# Tuning an antibody against a helix-turn-helix protein

The starting design is an antibody Fv modelled against a helix-turn-helix domain protein from Rhodobacterales. All structures and binding outcomes here come from computation, not measurement.

Target: MFDTRLTQIELAARWRISHRTLEYWRSLGEGPRFIKIGRLVIYRMEDVVAFENRELSEIPADKAGD

Starting design: VH: QVQLQESGPGLVKPSETLSLTCTVSGGSISSSHNLWGWIRQPPGKGLEWIGSIYNSRITDYNPSLKSRVTISVDTSKNQFSLKMNSMTAADTAVYYCARTQIRLDFPSGSGLLIYLDYWGQGTLVTVSS VL: QSALTQPPSVSGAPGQRVAISCTGSSANVGDGNDMHWYQQLPRTAPKLLIYGGNKRASGVPDRFSGSQSGTSASLVITGLQPEDEADYFCQSLDFDPPHLVFGTGTKVTVL

Modelled complex:
Amino acid sequence: MFDTRLTQIELAARWRISHRTLEYWRSLGEGPRFIKIGRLVIYRMEDVVAFENRELSEIPADKAGD
Amino acid sequence: QVQLQESGPGLVKPSETLSLTCTVSGGSISSSHNLWGWIRQPPGKGLEWIGSIYNSRITDYNPSLKSRVTISVDTSKNQFSLKMNSMTAADTAVYYCARTQIRLDFPSGSGLLIYLDYWGQGTLVTVSS
Amino acid sequence: QSALTQPPSVSGAPGQRVAISCTGSSANVGDGNDMHWYQQLPRTAPKLLIYGGNKRASGVPDRFSGSQSGTSASLVITGLQPEDEADYFCQSLDFDPPHLVFGTGTKVTVL
Repeated sequence: MFDTRLTQIELAARWRISHRTLEYWRSLGEGPRFIKIGRLVIYRMEDVVAFENRELSEIPADKAGD
Repeated sequence: QVQLQESGPGLVKPSETLSLTCTVSGGSISSSHNLWGWIRQPPGKGLEWIGSIYNSRITDYNPSLKSRVTISVDTSKNQFSLKMNSMTAADTAVYYCARTQIRLDFPSGSGLLIYLDYWGQGTLVTVSS
Repeated sequence: QSALTQPPSVSGAPGQRVAISCTGSSANVGDGNDMHWYQQLPRTAPKLLIYGGNKRASGVPDRFSGSQSGTSASLVITGLQPEDEADYFCQSLDFDPPHLVFGTGTKVTVL
């Protein structure tokens, strides 16, 4: 489970989004857990998958009407 | 339904500090995936985003206003506030508070959704001697 | 300091189709950020109309539709009604640096 790691660019490519979106999301304290080594941001695949599973489980699609 | 209401003075003297408060009802200011923001509109002109606060701590500000703007939250009153220093006549505008939705729209989406789904009615602030 | 560019005005007779363009840059729409649209009736606050490029907000009639491609987006009103006379603003996120940016605004006049 610790043998696969993604850089920020690789995660952005996986999700088909801009790496700038990931940077901004991270600045808000959101997104998968990450490890920072100097300026390098590394995502463990298990943390990426955990985040993906949370986002896919009944997340409100268009509006969070209450 | 979520409702937002601005309150504060309608007249501010040049060089003084504007202080506005937005009261949130029908929802919690501590809701996840919501930012609480301020927007202004000079009479007859377009909309200008001033800034927002996320999770009661994380602020983003318009770069052109950043040096004189502070946004804060009072969770016990379900309110958030704007302070803007060194007001000039150019700051005369209608000031709106708004709730901002933020979502990461993947993998089939185009990226980040960030849009303003509820607006206050607005309050005119005039800067005059 | 980037702005989203819109025509200052468009007009149409009742029942006609009007379209409003919104042109951004690589730092906002071209970087994958969706375009959103707001309607501002005279002397009122803006109201969310379209989000996520093409999704209608609750209560918005289906004569309003949105699309986007590349660095541009479009709001289309079919079956134009007198109550559609308003100002319309597009909005996106700009990454240079991160901040919300609004379009210059378009006044729709119903003839």

Numbering runs sequentially along each chain, without an antibody numbering scheme. In CDR-H3, heavy-chain I102, L104, F106 and L112 cover an aromatic patch formed by the target's W15, Y24, W25 and F51. Heavy-chain Y54 and I58 meet target L28, with Y54 also hydrogen bonding to E30. Light-chain D31, L93, F95 and P98 line the target between S18 and Y24. This design is the current lead until another outranks it.

## Trial 1: heavy-chain P107I, light-chain Y51N and D96Y

All three original residues only graze the target: P107 at W15 and R16, Y51 at D62 and K63, and D96 at R20. Predicted binding is about unchanged, and the mutations are dropped.

The antibody shifts, with I107 meeting target L56, Y96 lying against R20, and N51 making no lasting contact. Heavy-chain L104 trades target F51 for I17, so gains and losses may cancel.

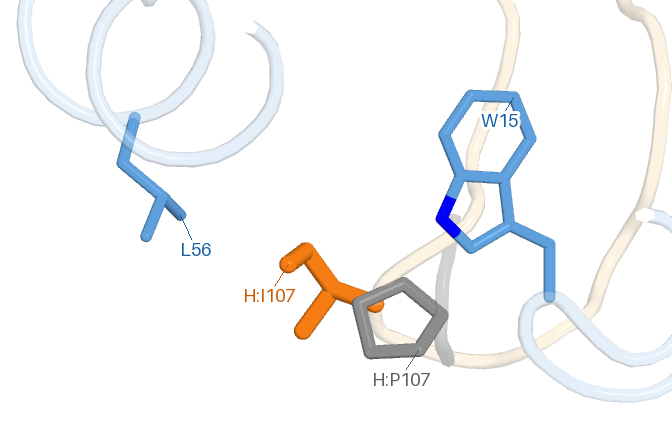
Heavy-chain P107I near target W15 and L56, with the old side chain gray, the new one orange and target residues blue. Here and below, any dashes link polar atoms that lie close in one sampled model; a bond that most other predictions lack is treated as absent in the text.

## Trial 2: heavy-chain L104F, light-chain Y51R and F95E

L104 nestles among target W15, W25 and F51, Y51 brushes D62 and K63, and F95 rests on R20 and T21. The variant ranks far lower and is discarded.

It cannot be placed reliably on the target. Phenylalanine may crowd the aromatic patch, and glutamate removes a broad nonpolar surface, but neither effect is isolated.

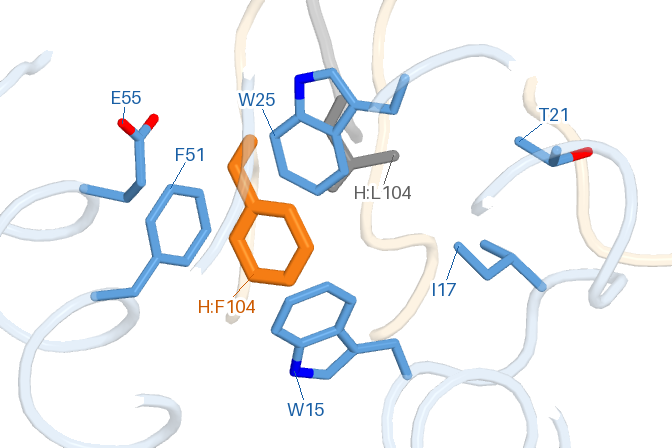
Heavy-chain L104F with target W15, W25 and F51.

## Trial 3: heavy-chain Y54F, light-chain D31E

Y54 touches target L28 and hydrogen bonds to E30, while D31 hydrogen bonds to S18 and forms a salt bridge with R20. The pair is predicted to weaken binding, so the current lead stays.

The new contacts are uncertain. Even conservative swaps could disturb polar bonds: phenylalanine lacks tyrosine's hydroxyl, and glutamate holds its charge one carbon farther out.

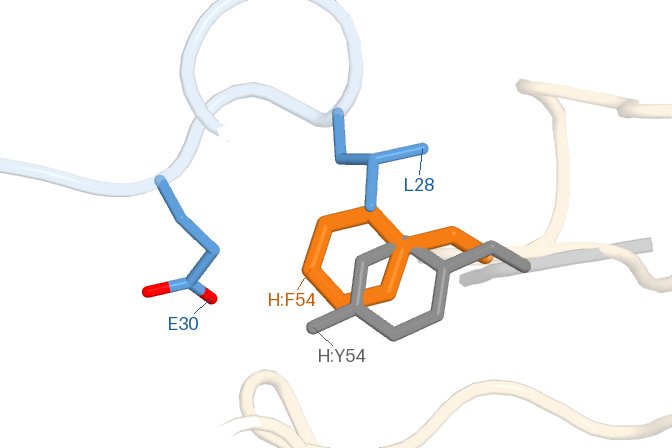
Heavy-chain Y54F beside target L28 and E30.

## Trial 4: heavy-chain R103T, light-chain Y51R

R103 skims target W25 and P60, and Y51 skims D62 and K63. The predicted effect is negative, and neither mutation is kept.

No dependable placement emerges, and such faint original contacts do not explain the loss.

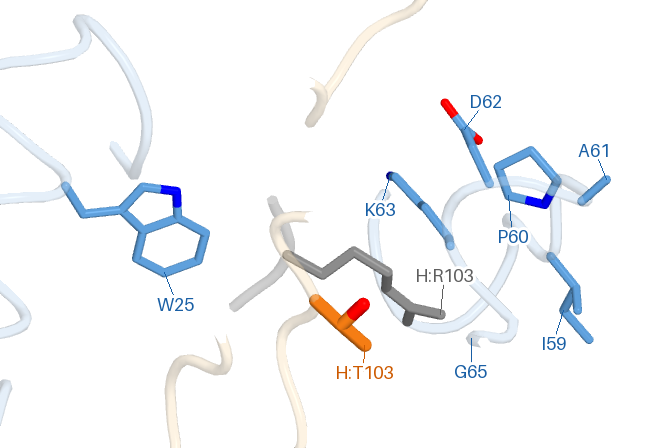
Heavy-chain R103T near target W25, I59 and P60.

## Trial 5: heavy-chain G111I, light-chain D96S

G111 just reaches target I17, as D96 does R20. This variant is predicted to bind far more weakly and is set aside.

Its position on the target is unresolved. A branched side chain may not fit where the loop had glycine, or removing a negative charge near R20 may matter.

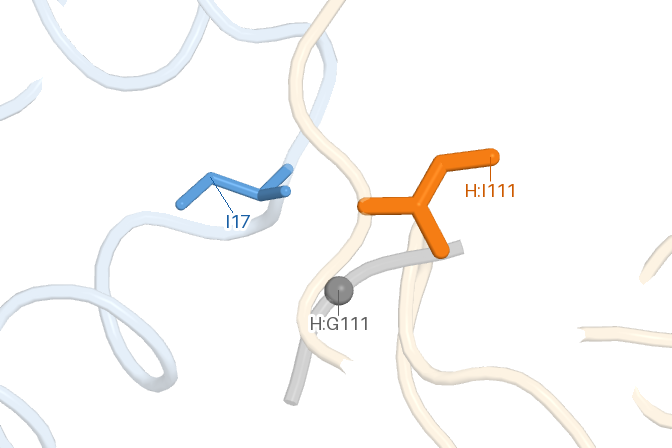
Heavy-chain G111I next to target I17.

## Trial 6: heavy-chain D60Y and R103H

D60 hydrogen bonds to target Y24, and R103 lightly contacts W25 and P60. The mutations are predicted to impair binding severely and are dropped.

With no trustworthy complex to inspect, one guess is that a bulky tyrosine crowds target Y24.

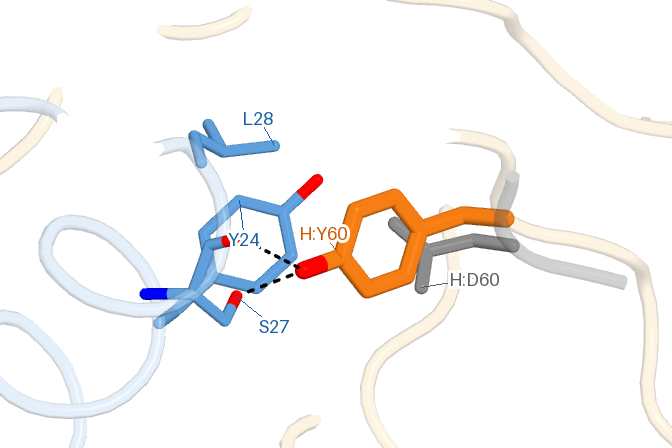
Heavy-chain D60Y with target Y24, S27 and L28.

## Trial 7: heavy-chain D60S and R103L

The same positions change: D60, bonded to target Y24, and R103, at the edge of W25 and P60. The ranking holds about level, leaving the current lead in place.

S60 loses the hydrogen bond, and L103 only grazes W25. That bond appears dispensable here, which is consistent with bulk being the trouble in trial 6.

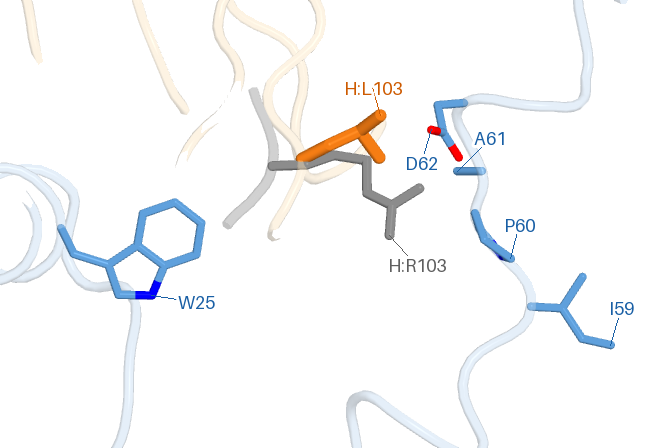
Heavy-chain R103L near target W25, I59 and P60.

## Trial 8: heavy-chain R103G, light-chain F95Y

R103 brushes target W25 and P60, while F95 lies against R20 and T21. The predicted effect is strongly negative, and the pair is rejected.

The modelled arrangement is too uncertain to read. The added hydroxyl may fit poorly at position 95, although glycine's contribution cannot be separated out.

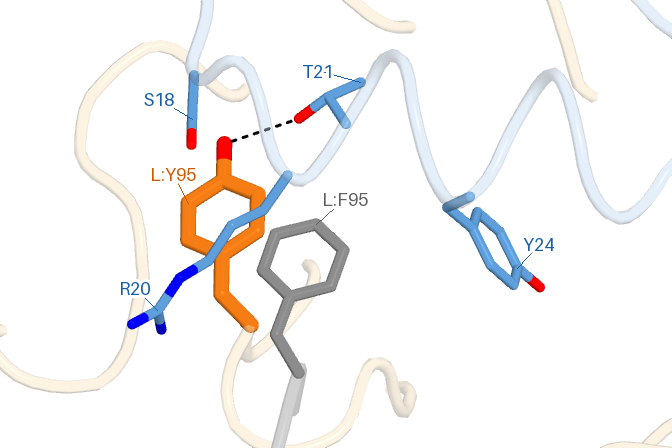
Light-chain F95Y among target S18, R20, T21 and Y24.

## Trial 9: heavy-chain L104W, light-chain K55R

L104 contacts target W15, W25 and F51, whereas K55 has no regular partner. The variant ranks lower and is not kept.

No clear binding mode is found. Because K55 sits outside the interface, the likelier cause is that tryptophan is too large for leucine's place.

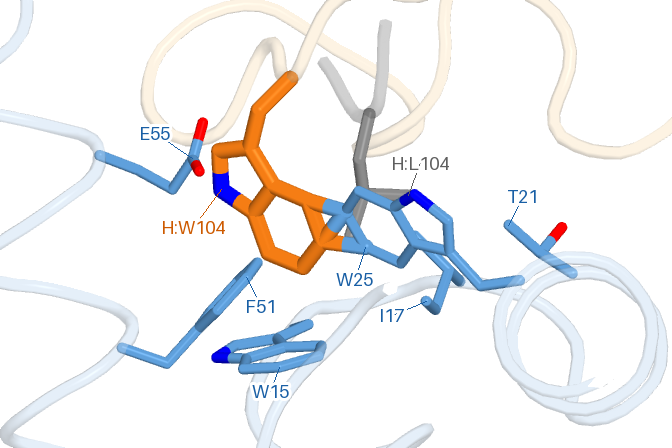
Heavy-chain L104W with target W15, W25 and F51.

## Trial 10: heavy-chain Q101Y and F106L

Q101 makes no lasting contact, while F106 spans target W15, F51, E52 and E55. Together the mutations are predicted to strengthen binding, and this becomes the current lead.

Y101 reaches target A61, and L106 retains W15 and F51, though heavy-chain L104 loses F51. The gain could reflect the added contact, an easier fit for leucine, or both.

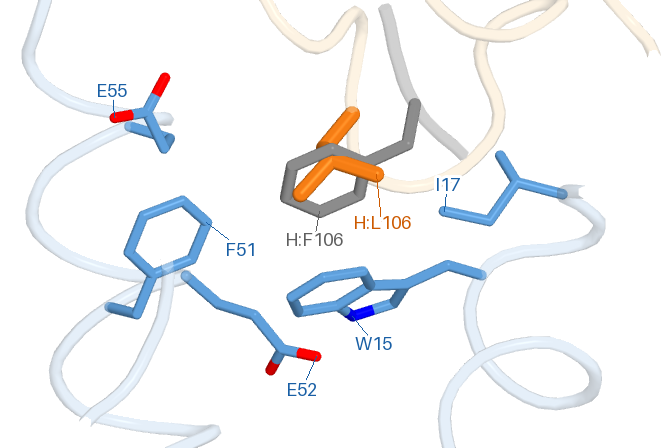
Heavy-chain F106L with target W15, F51, E52 and E55.

## Trial 11: heavy-chain Y54H, I102M and S110G

Y54 sits against target L28 and bonds to E30, I102 rests on W25, and S110 has no consistent partner. The variant is predicted to bind more tightly, so all three carry forward.

H54 preserves tyrosine's contacts, including the hydrogen bond. M102 extends across target W25, L28 and E30, and G110 grazes W15 and R16. As the antibody shifts, heavy-chain H33 bonds to target E55, while L106 loses W15 and L112 loses Y24. Methionine's reach and glycine's flexibility may allow a better overall fit.

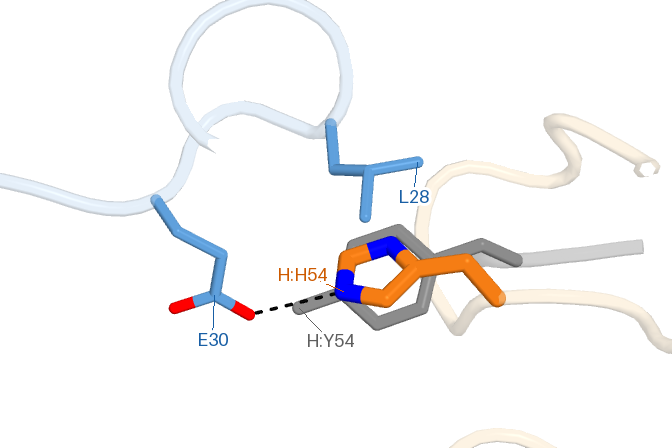
Heavy-chain Y54H beside target L28 and E30.

## Trial 12: heavy-chain N55R and R103G

N55 has no stable contact. In the current lead, R103 bonds to the backbone of target E55 and leans on I59. The pair is predicted to improve binding and is adopted.

R55 forms a salt bridge with target E30, G103 gives up arginine's contacts, and heavy-chain M102 gains target Y24. The new charge pair plausibly outweighs the loss, though a more flexible loop may also help.

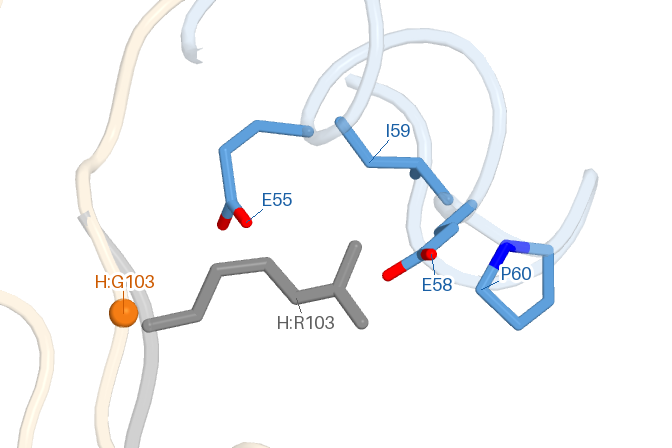
Heavy-chain R103G near target E55, E58, I59 and P60.

## Trial 13: heavy-chain L112S, light-chain L93I

L112 covers target T21 and W25, while L93 no longer has a steady partner. The result ranks lower, and the current lead stands.

S112 merely brushes I17 and T21, and I93 stays disengaged. Losing nonpolar cover over W25 probably costs more than new contacts from heavy-chain Y101 and M102 repay.

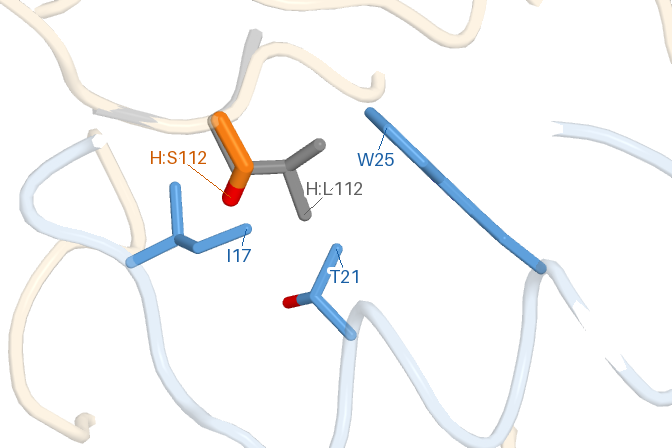
Heavy-chain L112S with target I17, T21 and W25.

## Trial 14: heavy-chain H33G and P107I

H33 hydrogen bonds to target E55, and P107 rests against L56 and I59. The predicted effect is roughly neutral, so neither is retained.

The G33 backbone bonds to target E30, while I107 disengages. Heavy-chain L104 gains target F51 and a backbone bond to E55, but light-chain D31 loosens its hold on S18. These exchanges seem to balance.

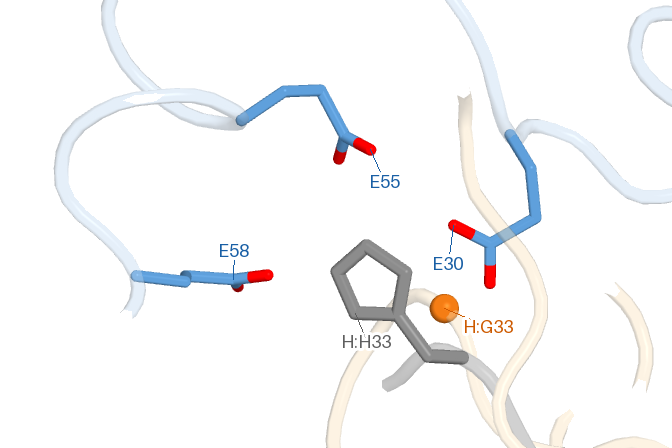
Heavy-chain H33G near target E30, E55 and E58.

## Trial 15: heavy-chain L104F, light-chain S58M

L104 fits against target W15, I17 and W25, and S58 makes no lasting contact. The mutations are predicted to weaken binding sharply and are discarded.

F104 adds target T21 and F51, and M58 reaches G65 and D66. However, heavy-chain L106 loses target L56, and light-chain D31 sits less snugly on S18. The larger ring may disturb its neighbors' fit, so more contact need not mean better predicted binding.

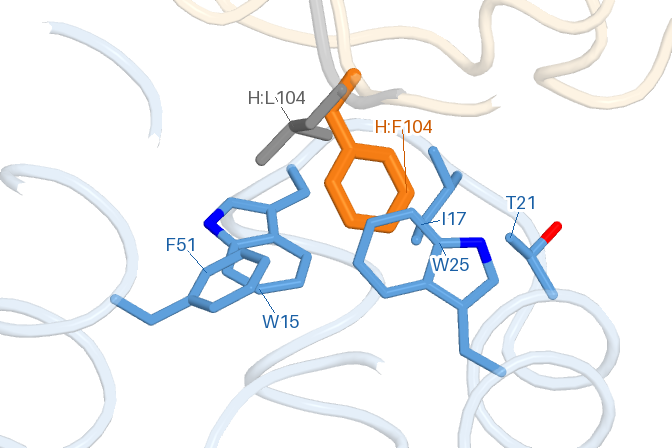
Heavy-chain L104F among target W15, I17, T21, W25 and F51.

## What this target wants

The best design comes from trial 12 and ranks far higher than the start, with a confidently predicted interface. It carries heavy-chain Y54H, N55R, Q101Y, I102M, R103G, F106L and S110G, and its light chain is unchanged.

Final design: VH: QVQLQESGPGLVKPSETLSLTCTVSGGSISSSHNLWGWIRQPPGKGLEWIGSIHRSRITDYNPSLKSRVTISVDTSKNQFSLKMNSMTAADTAVYYCARTYMGLDLPSGGGLLIYLDYWGQGTLVTVSS VL: QSALTQPPSVSGAPGQRVAISCTGSSANVGDGNDMHWYQQLPRTAPKLLIYGGNKRASGVPDRFSGSQSGTSASLVITGLQPEDEADYFCQSLDFDPPHLVFGTGTKVTVL

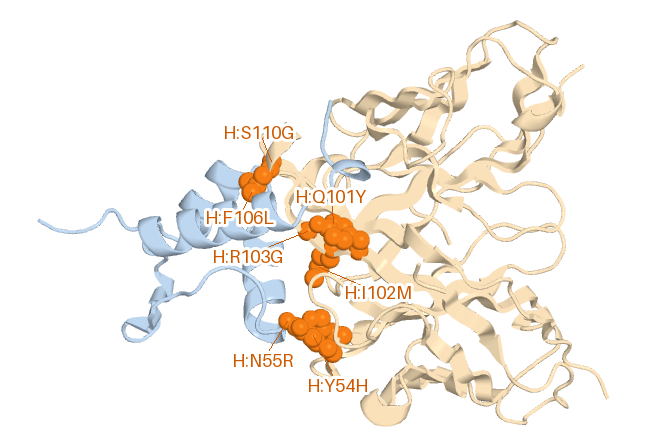
The final complex, with the target pale blue, the binder pale orange and side chains that differ from the start as orange spheres.

The predictions favor medium-sized nonpolar side chains over the target's aromatic patch: heavy-chain M102 on Y24 and W25, L104 on W15, I17 and W25, and L112 on T21 and W25. Heavy-chain L106 and P107 extend this surface to target L56, while G111 bonds to W15 backbone to backbone.

Around that core, they favor complementary polar groups. Heavy-chain H54 and R55 offer target E30 a hydrogen bond and a positive charge. Light-chain D31 bonds to target S18, D96 pairs with R20, and F95 covers R20 and T21.

The predictions disfavor variants with aromatics at heavy-chain 104, bulk at 60 or 111, serine at 112 or no hydrogen-bonding group at 54, as well as those with more polar replacements for light-chain F95. Every trial combines mutations, so these preferences at single positions remain inferences.